# Substitutions in a minibinder against streptococcal Prp

The target was the ribosomal processing cysteine protease Prp from Streptococcus.

Target sequence: MIKATISKLSNGDPVNIKIMGHAASGEYGHDVMCAAVSTLSVNLINSLEHLAAYIPKYRINDITGGEMIIDFSNLDTTPNKEIIQLLFESFLLGMTKLSEDSPEYVKTSVMTN

Starting binder sequence: SKSAEELAIEFLRRMEEAIREGNTEMLQYWLKFNKALTDPKKAERAFAAAGELAEILKDPKNADPEAVREVFKKYGLI

Backbone model:
Amino acid sequence: MIKATISKLSNGDPVNIKIMGHAASGEYGHDVMCAAVSTLSVNLINSLEHLAAYIPKYRINDITGGEMIIDFSNLDTTPNKEIIQLLFESFLLGMTKLSEDSPEYVKTSVMTN
Amino acid sequence: SKSAEELAIEFLRRMEEAIREGNTEMLQYWLKFNKALTDPKKAERAFAAAGELAEILKDPKNADPEAVREVFKKYGLI
Repeated sequence: MIKATISKLSNGDPVNIKIMGHAASGEYGHDVMCAAVSTLSVNLINSLEHLAAYIPKYRINDITGGEMIIDFSNLDTTPNKEIIQLLFESFLLGMTKLSEDSPEYVKTSVMTN
Repeated sequence: SKSAEELAIEFLRRMEEAIREGNTEMLQYWLKFNKALTDPKKAERAFAAAGELAEILKDPKNADPEAVREVFKKYGLI
């Protein structure tokens, strides 16, 4: 089971993205979803840099079946919040769609702090 | 040799570079590829197309949007 926890503030500012369980298992359907989630997540980091001139803090850990954390604690260092929020919301919609269409493989939880 | 996932990441990064450098027709294909990744059947086709797409985007600024469109059609992404 791929688990994504996406945290944001009530004003819409992104806080944190945590993704777990996206390491390949050998099961074809699971592994396709792992690849899709990994690609979307790395693409978010790249698009924030190249389209919004914003580099979030992030960590990737393979020890416990895969873990990725994207941290927006440096968000107030950039004037480009509107573009960042747009890219973040686009990612959130994609992850929500995956969990709705493939609930056996992906669970997406949204937390408002 | 690169995996399909690595090639997809490379393609998307090159697409973002193309958009930033003024090749703005690439924006629609960037969006369509990302959307395809959210559909299990299209995600498989998107990964199958990734190597050809990355090659087309070797020179992102000058990459031909029609060439990208033809690969999307070939793999059933449009």

All structures and binding effects described here were predicted by computation rather than measured.

## 1. Glu5→Arg

Glu5, in the binder's first helix, rested against target Ala35. With Glu5→Arg, the binder was predicted to grip the target less well than the starting design, which served as the reference. No reliable complex emerged. The longer, positively charged side chain may have suited this spot poorly.

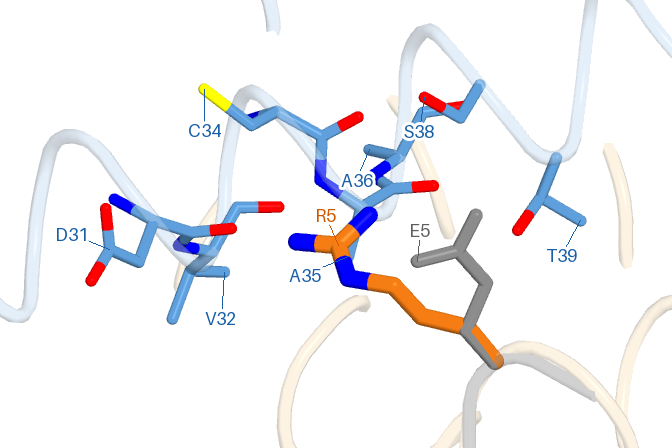
Glu5→Arg overlaid on the reference pose near target Ala35 and Ser38, with the old side chain gray, the new one orange and target residues blue. Throughout, dashed lines are the polar contacts of just the one model drawn; some don't hold up in repeat predictions, and the text doesn't count them.

## 2. Ile9→Val

Binder Ile9, one turn along, packed against target Thr39 and Val42. Relative to the reference, Ile9→Val made a poorer predicted binder. Its placement was uncertain, but valine is one carbon smaller and probably covered this patch less fully.

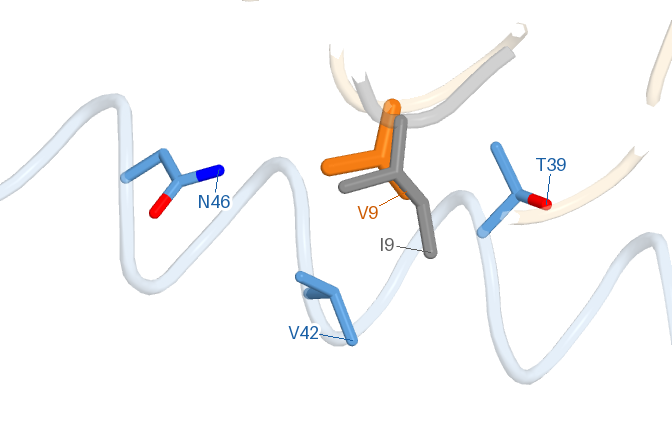
Ile9→Val beside target Thr39 and Val42.

## 3. Glu5→Leu

Leucine replaced the binder glutamate that touched target Ala35. This substitution strongly disfavored binding in the prediction and left no dependable pose. Both arginine and leucine remove the carboxylate, suggesting that it mattered, although contact with alanine did not explain why.

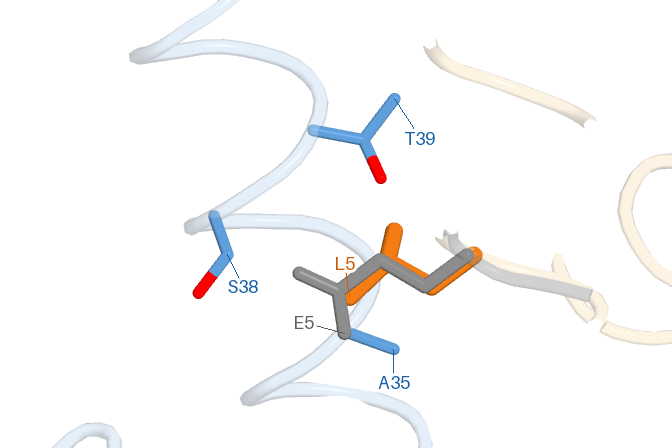
Glu5→Leu overlaid on the reference pose near target Ala35, Ser38 and Thr39.

## 4. Glu16→Lys

Glu16, in the binder's first helix, lay against target Asn46, Ser47 and Leu51 and hydrogen-bonded to the Ser47 backbone. When Glu16→Lys was modelled, binding worsened greatly. The binder could not be placed confidently; a long, cationic side chain may have been difficult to accommodate here.

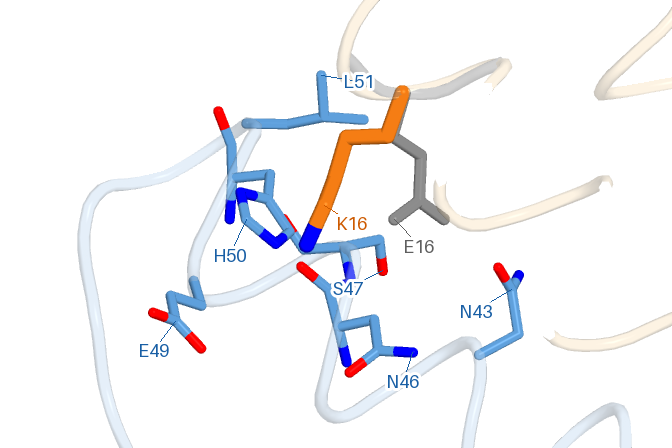
Glu16→Lys overlaid on the reference pose near target Asn46, Ser47 and Leu51.

## 5. Arg20→Tyr

Binder Arg20, late in the first helix, only grazed target His50. Arg20→Tyr weakened predicted binding. No trustworthy pose resulted, and so faint an original contact offered little explanation.

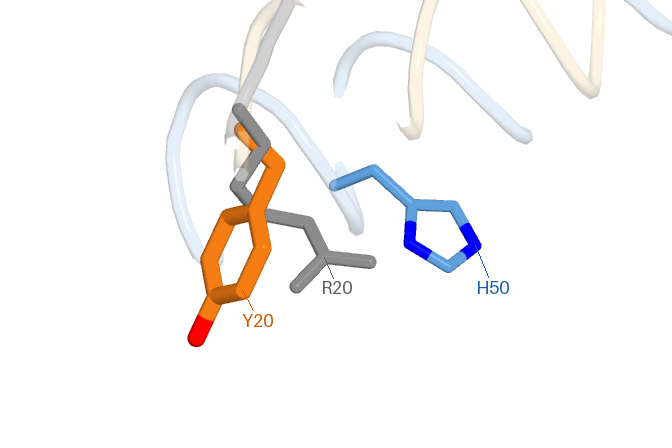
Arg20→Tyr beside target His50.

## 6. Leu12→Ala

Leu12, midway along the binder's first helix, packed against target Asn43. Introducing Leu12→Ala sharply decreased the computed affinity. The complex was poorly defined, but trimming leucine to a methyl group plausibly left a gap at the interface.

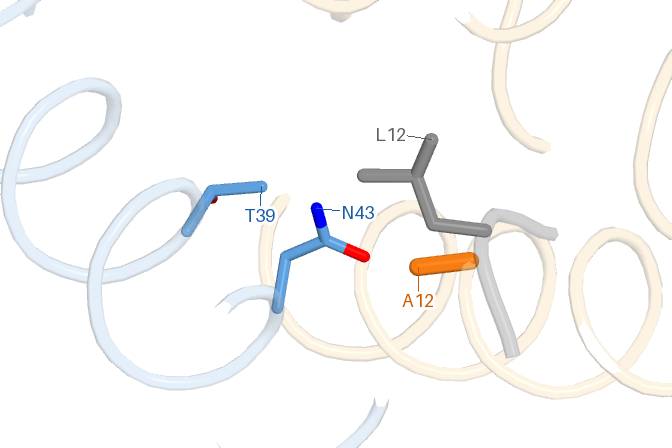
Leu12→Ala overlaid on the reference pose near target Thr39 and Asn43.

## 7. Met26→Leu

Met26, in the binder's second helix, made no lasting contact with the target. With Met26→Leu, the binder was predicted to grip better, and this design became the reference. Leucine also stayed clear of the target, so any benefit was presumably indirect, perhaps through the binder's own packing.

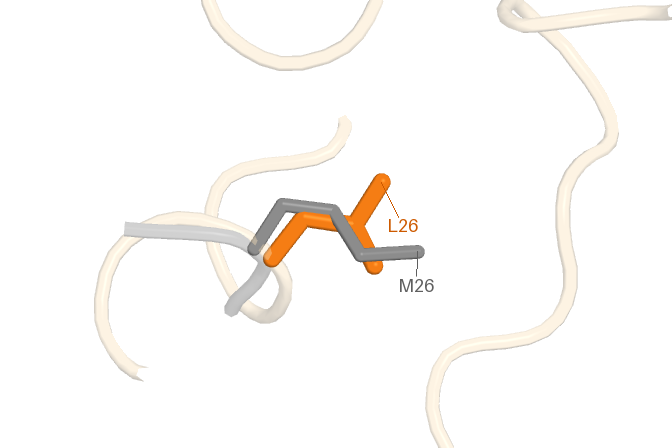
Met26→Leu, with no target residue close enough to draw.

## 8. Glu16→Thr

In the new reference, binder Glu16 packed against target Ser47 and Leu51. Glu16→Thr made a far better predicted binder and was carried forward.

Threonine kept both contacts and added packing and a hydrogen bond with target His50. Elsewhere, binder Arg13 met target Asn46, binder Ile19 reached target Leu51, and binder Trp30 hydrogen-bonded to target Asn43. A short, neutral side chain probably let the surfaces settle together more closely than glutamate or lysine allowed.

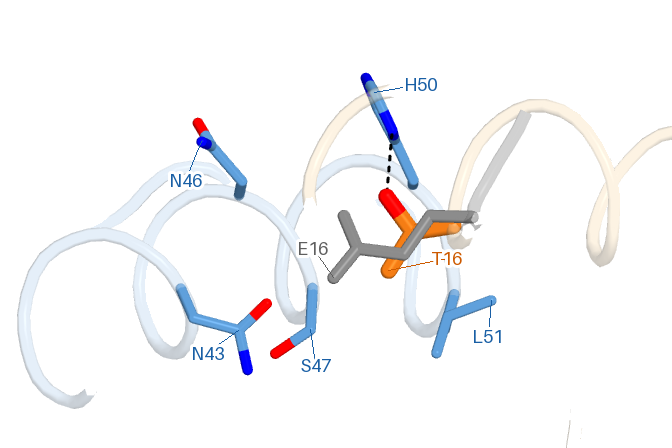
Glu16→Thr among target Ser47, His50 and Leu51.

## 9. Ile9→Asp

Aspartate replaced the binder isoleucine lying against target Thr39 and Val42. The substitution strongly disfavored modelled binding. Asp9 still touched Val42 and hydrogen-bonded to Thr39, but that bond probably could not repay the cost of partly burying a charge. Like valine, aspartate also offered less nonpolar surface.

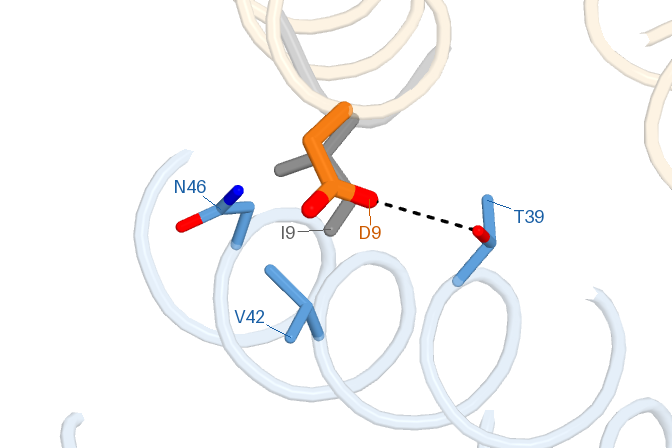
Ile9→Asp beside target Thr39 and Val42.

## 10. Ile19→Val

Ile19, in the binder's first helix, packed against target Leu51. With Ile19→Val, predicted binding deteriorated markedly. Valine made no consistent target contact, and binder Thr16 and Trp30 also lost hold of Leu51. Isoleucine's extra carbon may have supported a small nonpolar cluster.

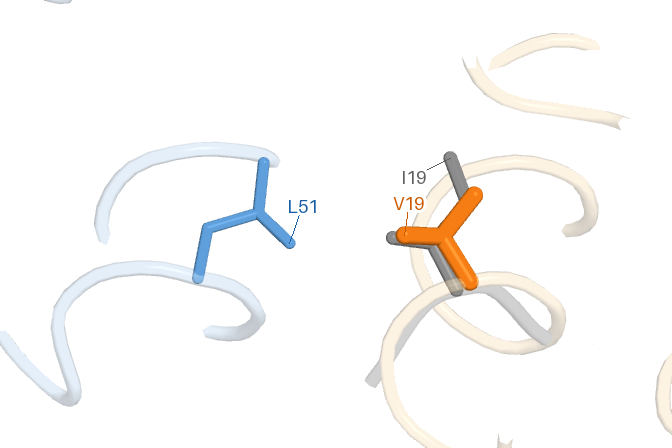
Ile19→Val near target Leu51.

## 11. Glu5→Ile, Ala8→Tyr and Arg13→Tyr

In the binder's first helix, Glu5 touched target Ala35, Ala8 brushed target Thr39, and Arg13 lay against target Asn46. Together, Glu5→Ile, Ala8→Tyr and Arg13→Tyr greatly weakened predicted binding, yielding no reliable complex. Added bulk or lost charges could have contributed, but no single substitution could be blamed.

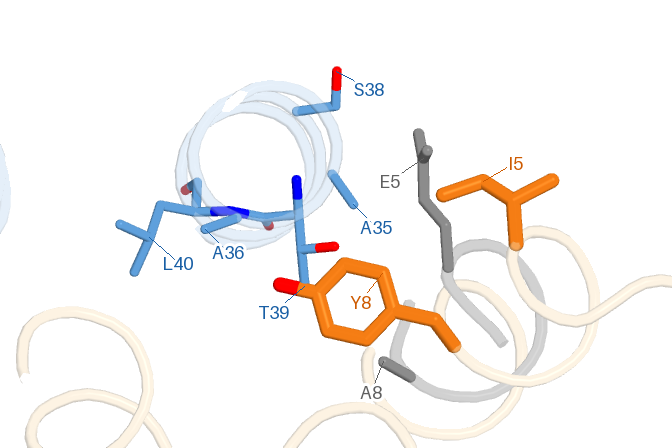
Glu5→Ile and Ala8→Tyr overlaid on the reference pose near target Ala35 and Thr39.

## 12. Ile19→Lys

Lysine replaced the binder isoleucine contacting target Leu51. Introducing it substantially decreased the expected affinity and left the pose uncertain. Together with the valine result, this suggested that position 19 needed both isoleucine's bulk and its nonpolar character.

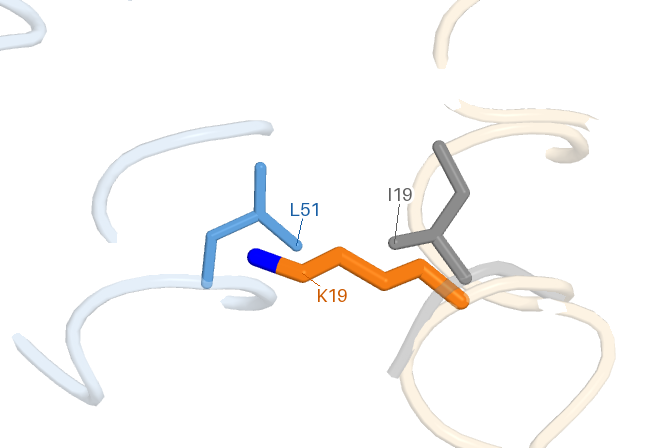
Ile19→Lys overlaid on the reference pose near target Leu51.

## 13. Leu37→Tyr

Leu37, in the binder's second helix, sat against target Thr39 and Leu40. With Leu37→Tyr, the binder was predicted to grip far worse. No convincing pose was found; the rigid phenol ring may have been too large for the space.

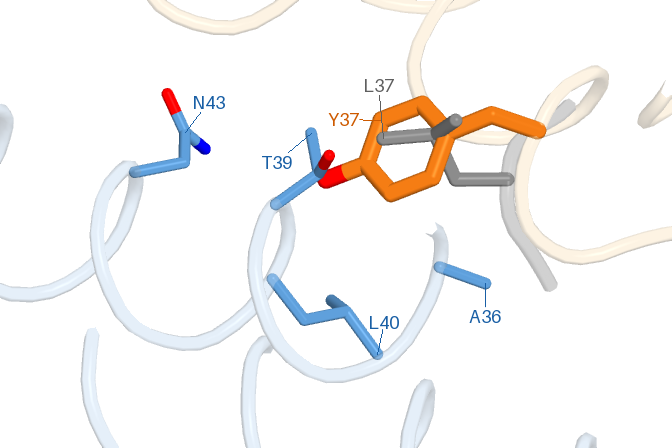
Leu37→Tyr near target Ala36, Thr39 and Leu40.

## 14. Asn34→Gln

Asn34, also in the binder's second helix, hydrogen-bonded to target Asn43. Asn34→Gln produced a better predicted binder, which became the reference.

Glutamine preserved the bond and added packing against target Leu40, probably thanks to its extra methylene group. The gain came despite lost packing between binder Trp30 and target Asn43, and between binder Ile19 and target Leu51. Isoleucine's value may therefore have lain partly in supporting its neighbors.

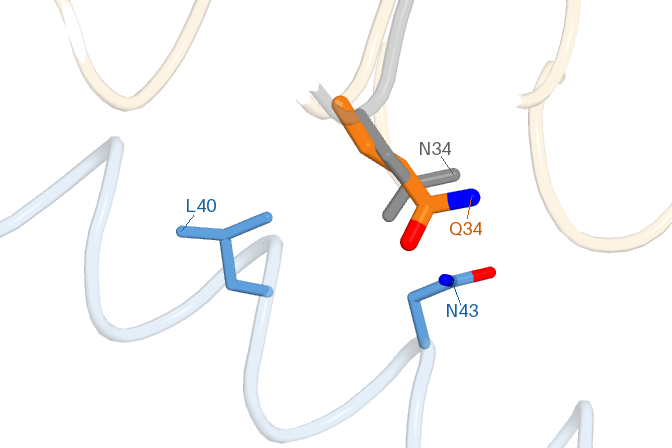
Asn34→Gln beside target Leu40 and Asn43.

## 15. Glu5→Leu, Arg13→Tyr and Phe47→Tyr

Binder Glu5 now touched target Ala35 and hydrogen-bonded to target Ser38, while binder Arg13 met target Asn46. Phe47, in the binder's third helix, covered target Ala35 and Ala36. Combining Glu5→Leu, Arg13→Tyr and Phe47→Tyr strongly disfavored computed binding, with no dependable pose. Glu5→Leu had been damaging alone, so the two tyrosines could not be judged.

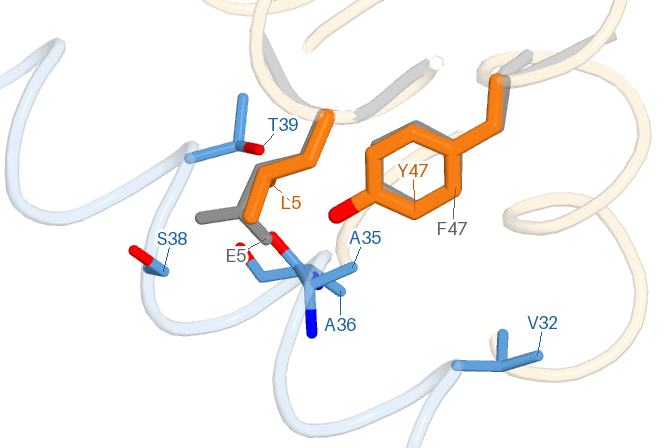
Phe47→Tyr and Glu5→Leu overlaid on the reference pose near target Ala35, Ala36 and Ser38.

## 16. Glu5→Arg, Ile19→Arg and Arg20→Glu

Binder Glu5 engaged target Ala35 and Ser38, whereas binder Ile19 and Arg20 only skimmed target Leu51 and His50, respectively. When Glu5→Arg, Ile19→Arg and Arg20→Glu were modelled together, binding worsened greatly and the placement became unreliable. This agreed with earlier losses at all three positions, without separating their contributions.

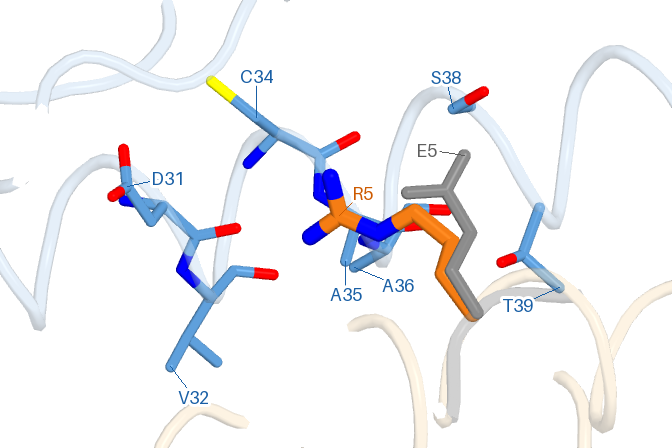
Glu5→Arg overlaid on the reference pose near target Ala35 and Ser38.

## 17. Leu7→Tyr, Asp39→Ser and Pro40→Leu

Binder Leu7, in the first helix, and Asp39, in a loop, had no persistent target contacts. Pro40, beginning the binder's third helix, touched target Met33. Leu7→Tyr, Asp39→Ser and Pro40→Leu together improved predicted binding, and all were carried forward.

Tyr7 remained off the interface, while Ser39 met target Asp101. Binder Leu40 packed against target Gly29, Val32 and Met33, and its backbone hydrogen-bonded to Asp101. Binder Leu37 also reached target Ala36. Removing aspartate may have eased repulsion from Asp101, and leucine supplied nonpolar bulk and a backbone NH that proline lacks. None of the substitutions was tested alone.

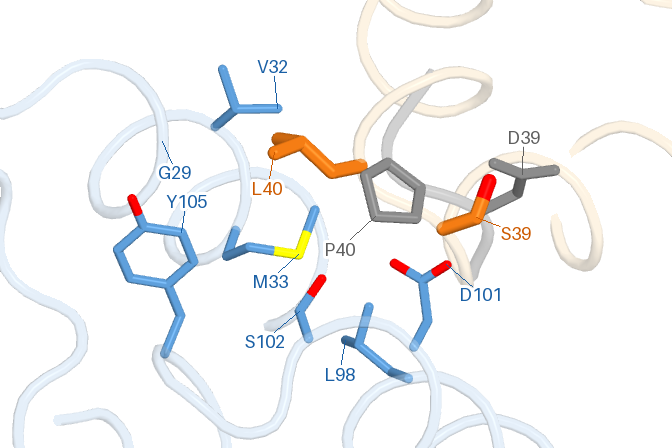
Pro40→Leu and Asp39→Ser near target Gly29, Val32, Met33 and Asp101.

## 18. Glu17→Pro

Glu17, in the binder's first helix, packed against target His50. Introducing Glu17→Pro left predicted affinity about unchanged, and the reference was retained.

Proline lost that contact. Binder Arg13 also left His50, Thr16 lost its hydrogen bond to it, and binder Trp30 left target Ser47. Renewed contacts of binder Glu5 with target Ser38 and binder Ile19 with target Leu51 may have compensated, despite proline's tendency to disrupt helices.

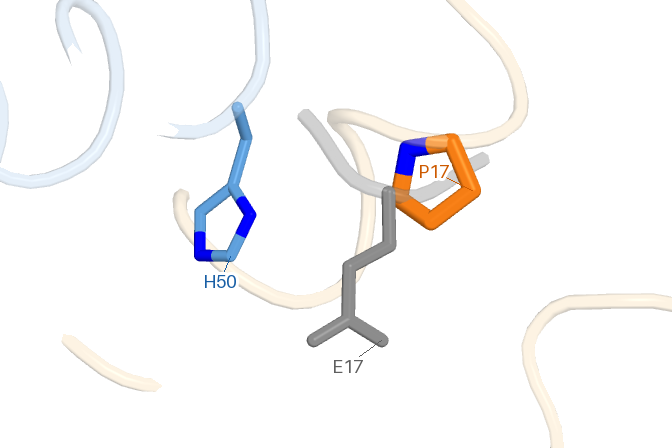
Glu17→Pro near target His50.

## The final design and the target's preferences

Design 17 was best overall, with a confidently modelled interface and far better predicted binding than the start. It carried Leu7→Tyr, Glu16→Thr, Met26→Leu, Asn34→Gln, Asp39→Ser and Pro40→Leu.

Final binder sequence: SKSAEEYAIEFLRRMTEAIREGNTELLQYWLKFQKALTSLKKAERAFAAAGELAEILKDPKNADPEAVREVFKKYGLI

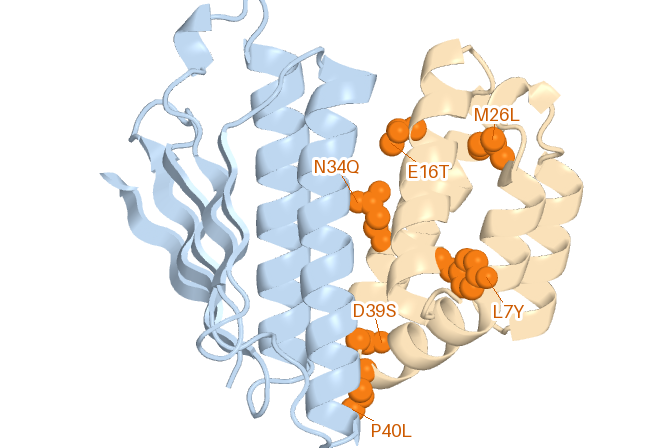
The final complex, with the target pale blue, the binder pale orange and side chains that differ from the start shown as orange spheres.

The predictions favored well-fitted aliphatic side chains along the target's helical surface: binder Ile9 against target Thr39 and Val42, Leu12 against Asn43, Leu37 against Ala36, Thr39 and Leu40, and Ile19 near Leu51. Among polar binder residues, they favored a short, neutral threonine at 16, facing target Ser47, His50 and Leu51, and glutamine at 34, bridging target Leu40 and Asn43. Binder Ser39 and Leu40 were favored near target Asp101 and Met33, though only as a group with Tyr7, and Leu26 helped away from the interface. Binder Trp30, Thr38, Glu44 and Phe47 also contacted the target but were never varied alone.

The predictions argued against shrinking binder positions 9, 12 or 19, placing charge at 9 or 19, using lysine at 16 or tyrosine at 20 or 37, and giving up Glu5, whose tested replacements all appeared in weaker designs.